Mutations in a nanobody modelled against a bacterial FAS1-like dehydratase domain-containing protein

The surface covered by the nanobody on its target, a bacterial FAS1-like dehydratase domain-containing protein, was mostly helical, with adjoining strands and a short loop. It presented a mixture of aromatic, aliphatic and polar side chains. All structures and effects on binding described here were computed from models of the interface, not measured.

Target sequence: MLGDNIIGRKYESDYEVSYEKVKEYVRVLDDQNPHYTDREFVKSLDGGHPYAPPTFAAIYCQPAMNHLYFDPEFSKLVPRLVHGEQEYHFHEPVRAGDKIHTIAVIDNNYTKTNQAGKVHRIFEIRTTSSNQDGQTVCTGLYTLVIRGE

Starting nanobody: QVQLVESGGGLVQAGGSLRLACIASGRLRPSAFMAWFRQAPGKEREFVAAIDWFLDYPYYGESVKGRFTISRDNAKNTVYLQMNRLKPEDTAVYFCAAVQVPPGPFVGPDSFEFWGQGTQVTVSS

Residues were numbered sequentially along each chain, not by an antibody scheme. Each candidate was compared with the parent, the best design up to that point.

The first candidate changed tyrosine 59 to glycine in CDR2 and phenylalanine 106 to tyrosine in CDR3, and predicted binding was reduced. Neither it nor the starting nanobody could be placed reliably on the target, so contacts offered no explanation. The starting design remained the parent.

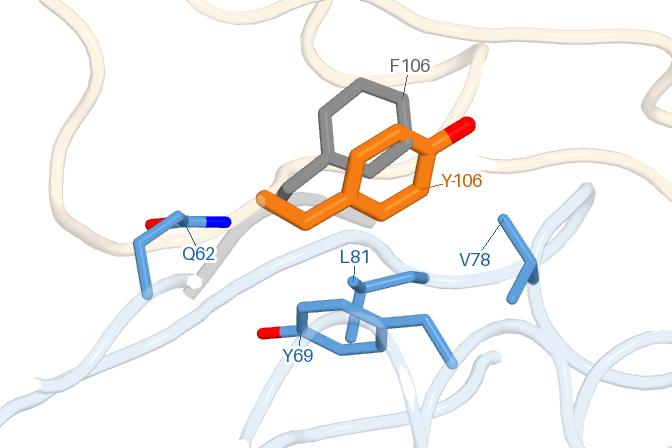
Phenylalanine 106 (gray) to tyrosine (orange), with the old binder laid onto the new pose and target Gln62, Tyr69, Val78 and Leu81 in blue. The close-ups each come from a single predicted structure, whose polar contacts are dashed; the text follows the consensus of the predictions, so the two can differ.

Mutating leucine 55 to isoleucine, aspartate 56 to glycine, tyrosine 57 to valine and tyrosine 59 to aspartate, all in CDR2, decreased predicted affinity. The binding mode was again too uncertain to interpret, and the mutations were dropped.

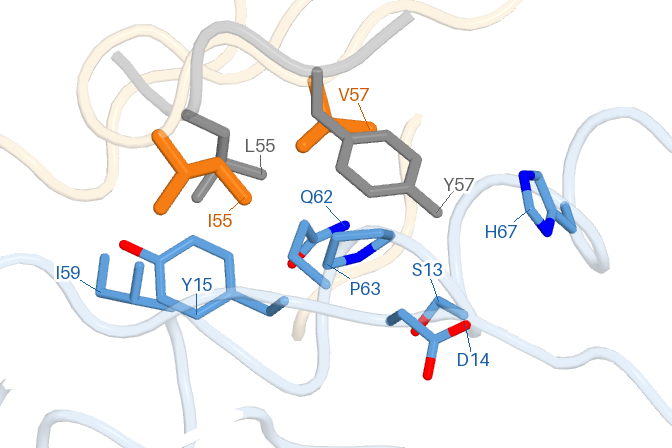
Leucine 55 to isoleucine and tyrosine 57 to valine, with target Tyr15, Ile59, Pro63 and His67.

Proline 105 to glycine with phenylalanine 106 to isoleucine was predicted to stabilize the complex greatly. The nanobody now took a well-defined position, with Ile106 of CDR3 against target Tyr69 and Leu81, and Gly105 grazing target Gln62. A freer backbone may have let the smaller, branched side chain settle on this hydrophobic patch, although neither mutation was tested alone. This candidate became the parent.

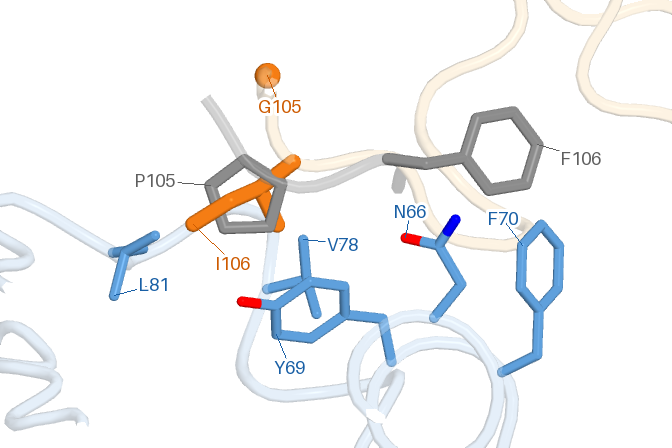
Phenylalanine 106 to isoleucine and proline 105 to glycine, with target Tyr69, Phe70, Val78 and Leu81.

With tyrosine 59 changed to aspartate and isoleucine 106 to leucine, computed binding went down sharply. In the parent, Tyr59 lay along target Pro63, Asn66 and His67 and hydrogen-bonded to Asn66, whereas the candidate had no dependable placement. A short carboxylate probably could not cover that helix as the ring had, and leucine's different branching may also have mattered. The parent was kept.

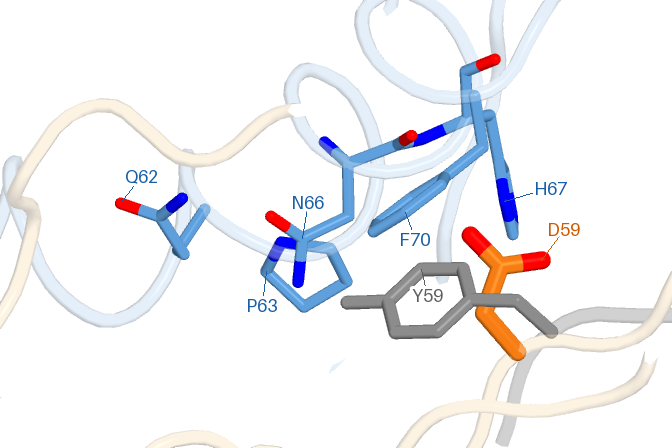
Tyrosine 59 to aspartate, with target Pro63, Asn66, His67 and Phe70.

The candidate carrying phenylalanine 33 to lysine in CDR1 and proline 58 to glutamine in CDR2 was predicted to bind much more weakly and was set aside. Binder Phe33 had rested on target Phe70, while Lys33 hydrogen-bonded to target Gln62 instead. Gln58 lost the proline's faint contact with target His67. Binder Ala50 and Ile106 also left target Phe70 and Leu81, respectively, suggesting that the new polar contact did not repay the lost hydrophobic packing.

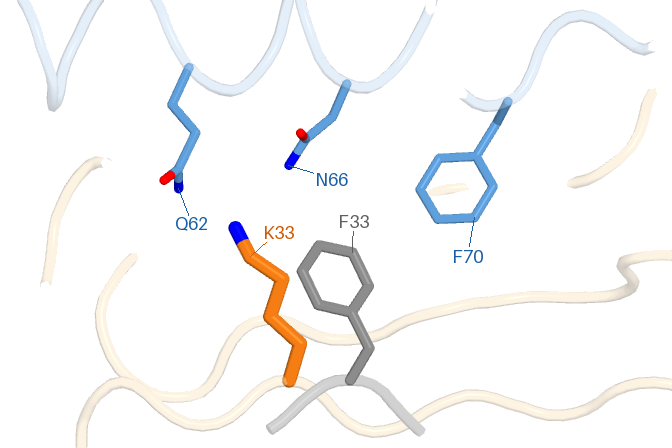
Phenylalanine 33 to lysine, with target Gln62, Asn66 and Phe70.

Glycine 104 to leucine together with isoleucine 106 to threonine reduced predicted binding. Binder Gly104 had only brushed target Gln62, whereas Leu104 reached target Leu81, Val82 and His83. Thr106 kept the isoleucine's partners but brought a hydroxyl to a hydrophobic patch. Binder Val107 replaced Phe33 against target Phe70, and binder Arg72 approached the likewise positive target Lys21. The added polarity or the repulsion may have outweighed the new packing, and neither mutation was retained.

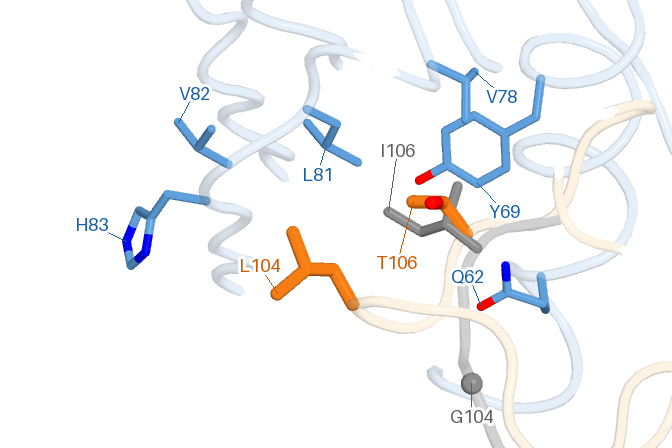
Isoleucine 106 to threonine and glycine 104 to leucine, with target Tyr69, Leu81, Val82 and His83.

Changing phenylalanine 33 to isoleucine and tyrosine 57 to phenylalanine was predicted to destabilize the complex severely. The parent's Phe33 and Tyr57 had contacted target Phe70 and Pro63, respectively, but the candidate could not be positioned with confidence. Both replacements were hydrophobic, and the contacts did not explain so large a loss. The parent stood.

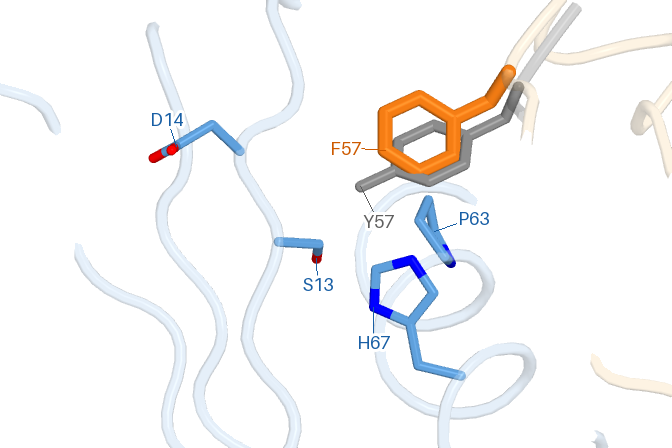
Tyrosine 57 to phenylalanine, with target Ser13, Asp14, Pro63 and His67.

Predicted affinity decreased steeply when tyrosine 59 was mutated to lysine and glycine 108 to serine. Binder Lys59 hydrogen-bonded to target His67 and touched Phe70, but gave up the tyrosine's contacts with target Pro63 and Asn66. Ser108 met target Tyr69, Ser75 and Val78, where glycine had made only marginal contact. Binder Phe54 shifted from target Lys21 to Tyr25, Leu55 gained target Ile59, and Pro109 lost target Ser75. Removal of the ring was a plausible cause, and both mutations were discarded.

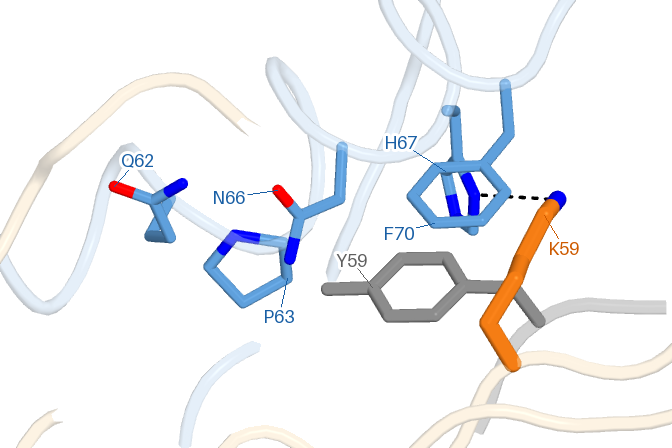
Tyrosine 59 to lysine, with target Pro63, Asn66, His67 and Phe70.

Alanine 50 to glycine with tyrosine 59 to proline greatly reduced predicted binding, leaving the parent in place. No reliable binding mode remained. These CDR2 mutations removed the methyl group that had touched target Phe70 and the ring that had lain along the same helix, and either could also have disturbed the nanobody's backbone.

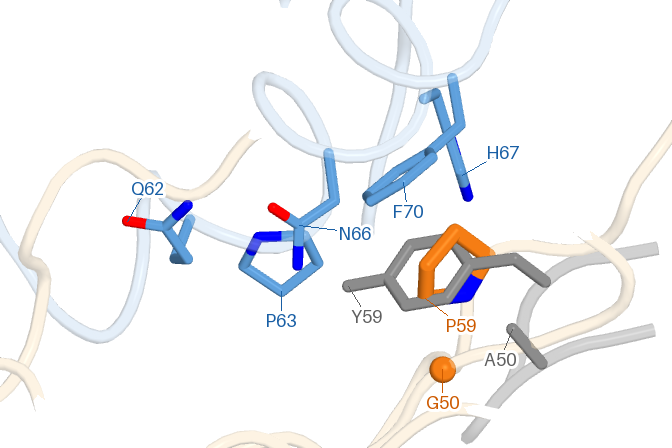
Tyrosine 59 to proline and alanine 50 to glycine, with target Pro63, Asn66, His67 and Phe70.

With proline 103 changed to phenylalanine and aspartate 110 to serine, both in CDR3, computed binding went up. Binder Pro103 had made no consistent contact, whereas Phe103 lay against target Tyr25, Val28 and Ile59. Ser110 touched target Pro79, as the aspartate had. Binder Pro30 and Phe54 gained target Val28 and Tyr25, respectively, while Phe33 moved from target Phe70 to Asn66. Covering another hydrophobic patch with an aromatic ring seemed the likelier source of the gain, though removing the charge may have contributed. Both mutations were carried forward.

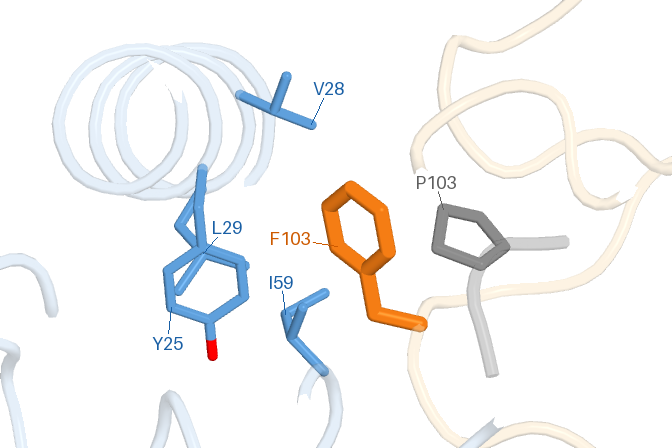
Proline 103 to phenylalanine, with target Tyr25, Val28, Leu29 and Ile59.

The candidate with proline 109 to isoleucine and serine 110 to isoleucine was predicted to bind more weakly and was not kept. Binder position 109 still met target Phe70 and Ser75, and position 110 still met target Pro79. The extra hydrophobic bulk thus found no new partners, and losing the proline may have loosened the loop.

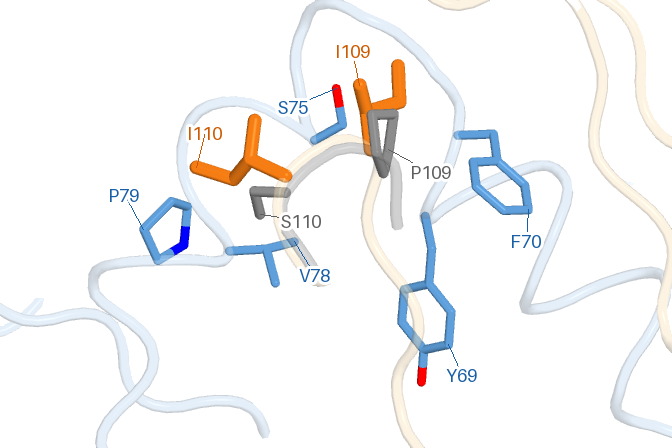
Proline 109 and serine 110 each to isoleucine, with target Phe70, Ser75, Val78 and Pro79.

Combining phenylalanine 33 to isoleucine, tyrosine 57 to phenylalanine, glutamine 100 to asparagine and glycine 108 to leucine increased predicted affinity. Where binder Gly108 had skimmed the surface, Leu108 nestled among target Tyr69, Phe74, Val78 and Leu81. Binder Ile106 gained target Gly84, and Ser110 hydrogen-bonded to the backbone of target Val78. The other mutations added little contact: Ile33 lightly touched target Asn66 and Phe70, Phe57 kept target Pro63 but lost a hydrogen bond to His67, and position 100 still had no lasting partner. Filling the hydrophobic site with leucine was therefore the likeliest explanation, though it was not isolated. The same mutations at 33 and 57 had fared badly earlier, so their effect may have depended on the surrounding sequence. All four entered the parent.

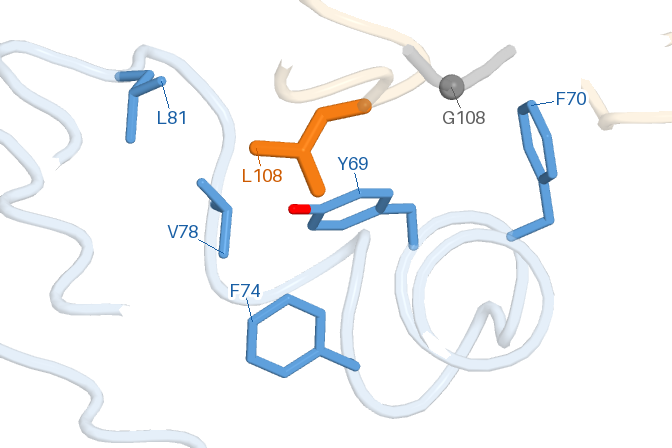
Glycine 108 to leucine, with target Tyr69, Phe70, Phe74, Val78 and Leu81.

Tyrosine 59 to alanine with glycine 104 to glutamate was predicted to destabilize the complex strongly. In the parent, Tyr59 spanned target Pro63, Asn66, His67 and Phe70, and the Gly104 backbone hydrogen-bonded to target Gln62 and Gln86. The candidate had no well-defined position and was rejected. Alanine presumably left the helix uncovered, while glutamate may have crowded a spot where the backbone approached the target closely.

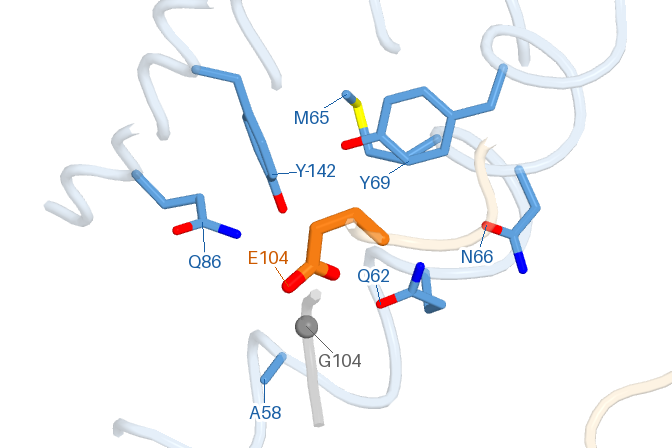
Glycine 104 to glutamate, laid onto the parent's pose, with target Ala58, Gln62, Gln86 and Tyr142.

Computed binding went down markedly on mutating phenylalanine 54 to tyrosine and glycine 104 to arginine. Binder Tyr54 kept its backbone hydrogen bond to target Lys21 and its packing there and on Ile59, but lost target Glu24 and Tyr25. Arg104 reached target Ala58 and retained the backbone bond to Gln86, but not to Gln62. Binder Pro30 left target Val28, and Leu55 moved from target Ile59 to Gln62. The larger, more polar side chains may have displaced the loops from this hydrophobic patch. The parent was retained.

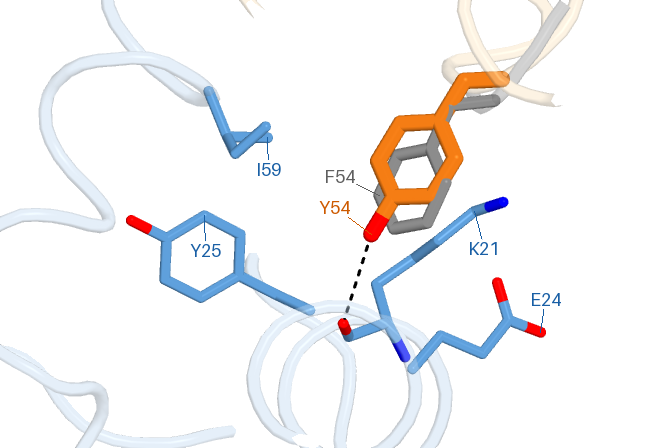
Phenylalanine 54 to tyrosine, with target Lys21, Glu24, Tyr25 and Ile59.

A candidate combining phenylalanine 54 to asparagine, phenylalanine 103 to tyrosine, glycine 104 to arginine and proline 109 to serine was predicted to bind far more weakly. It could not be placed reliably and was dropped. Both parent phenylalanines had covered target Tyr25 and Ile59, and Pro109 had met target Phe70 and Ser75. Added polarity probably weakened this packing, although no single mutation could be blamed.

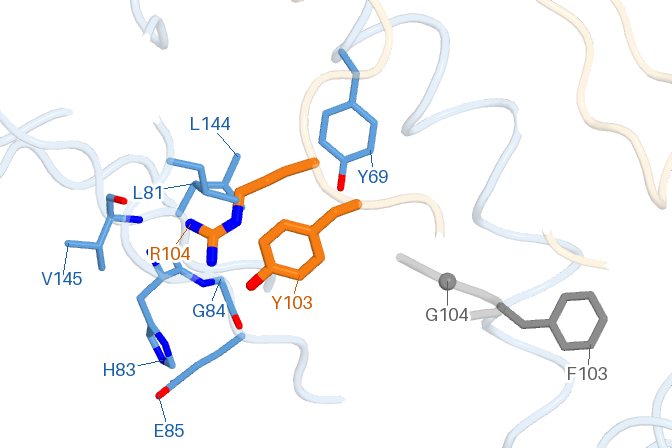
Glycine 104 to arginine and phenylalanine 103 to tyrosine, laid onto the parent's pose, with target Tyr69, Leu81, Gly84 and Leu144.

The best design overall carried the new residues Ile33, Phe57, Asn100, Phe103, Gly105, Ile106, Leu108 and Ser110. It had a confidently modelled interface and was predicted to bind far more tightly than the starting nanobody.

Final nanobody: QVQLVESGGGLVQAGGSLRLACIASGRLRPSAIMAWFRQAPGKEREFVAAIDWFLDFPYYGESVKGRFTISRDNAKNTVYLQMNRLKPEDTAVYFCAAVNVPFGGIVLPSSFEFWGQGTQVTVSS

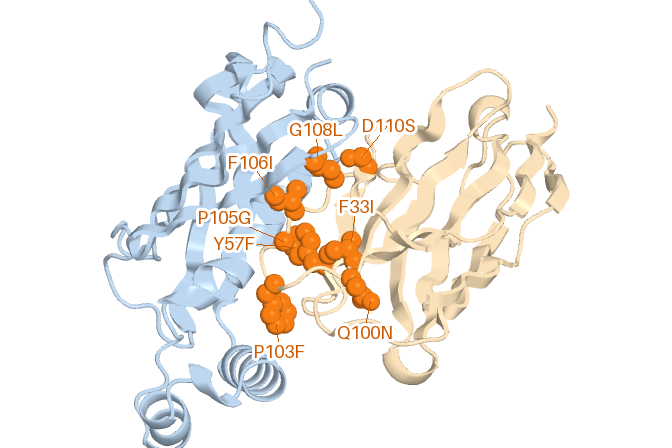
The final complex, with the target pale blue, the nanobody pale orange and side chains that differ from the start as orange spheres.

Overall, the predictions favored a binder that covered two hydrophobic patches and the helix between them. Branched aliphatic side chains at binder positions 106 and 108 suited the patch around target Tyr69 and Leu81, and phenylalanines at 54 and 103 suited the one around target Tyr25 and Ile59. Along the helix, the preferred binder residue at 59 was tyrosine, which combined ring packing with a hydrogen bond to target Asn66. Binder Leu55 and Phe57 covered target Pro63, while binder Phe47, Ala50, Pro109 and Phe112 surrounded target Phe70. Glycines at 104 and 105 brought the CDR3 backbone within hydrogen-bonding reach of target Gln62, and a small polar residue at 110 suited the target's loop. Although mutations were always tested in combination, the predictions disfavored replacing binder Tyr59, adding a side chain at 104, making the hydrophobic contacts more polar, and adding bulk that reached no new surface.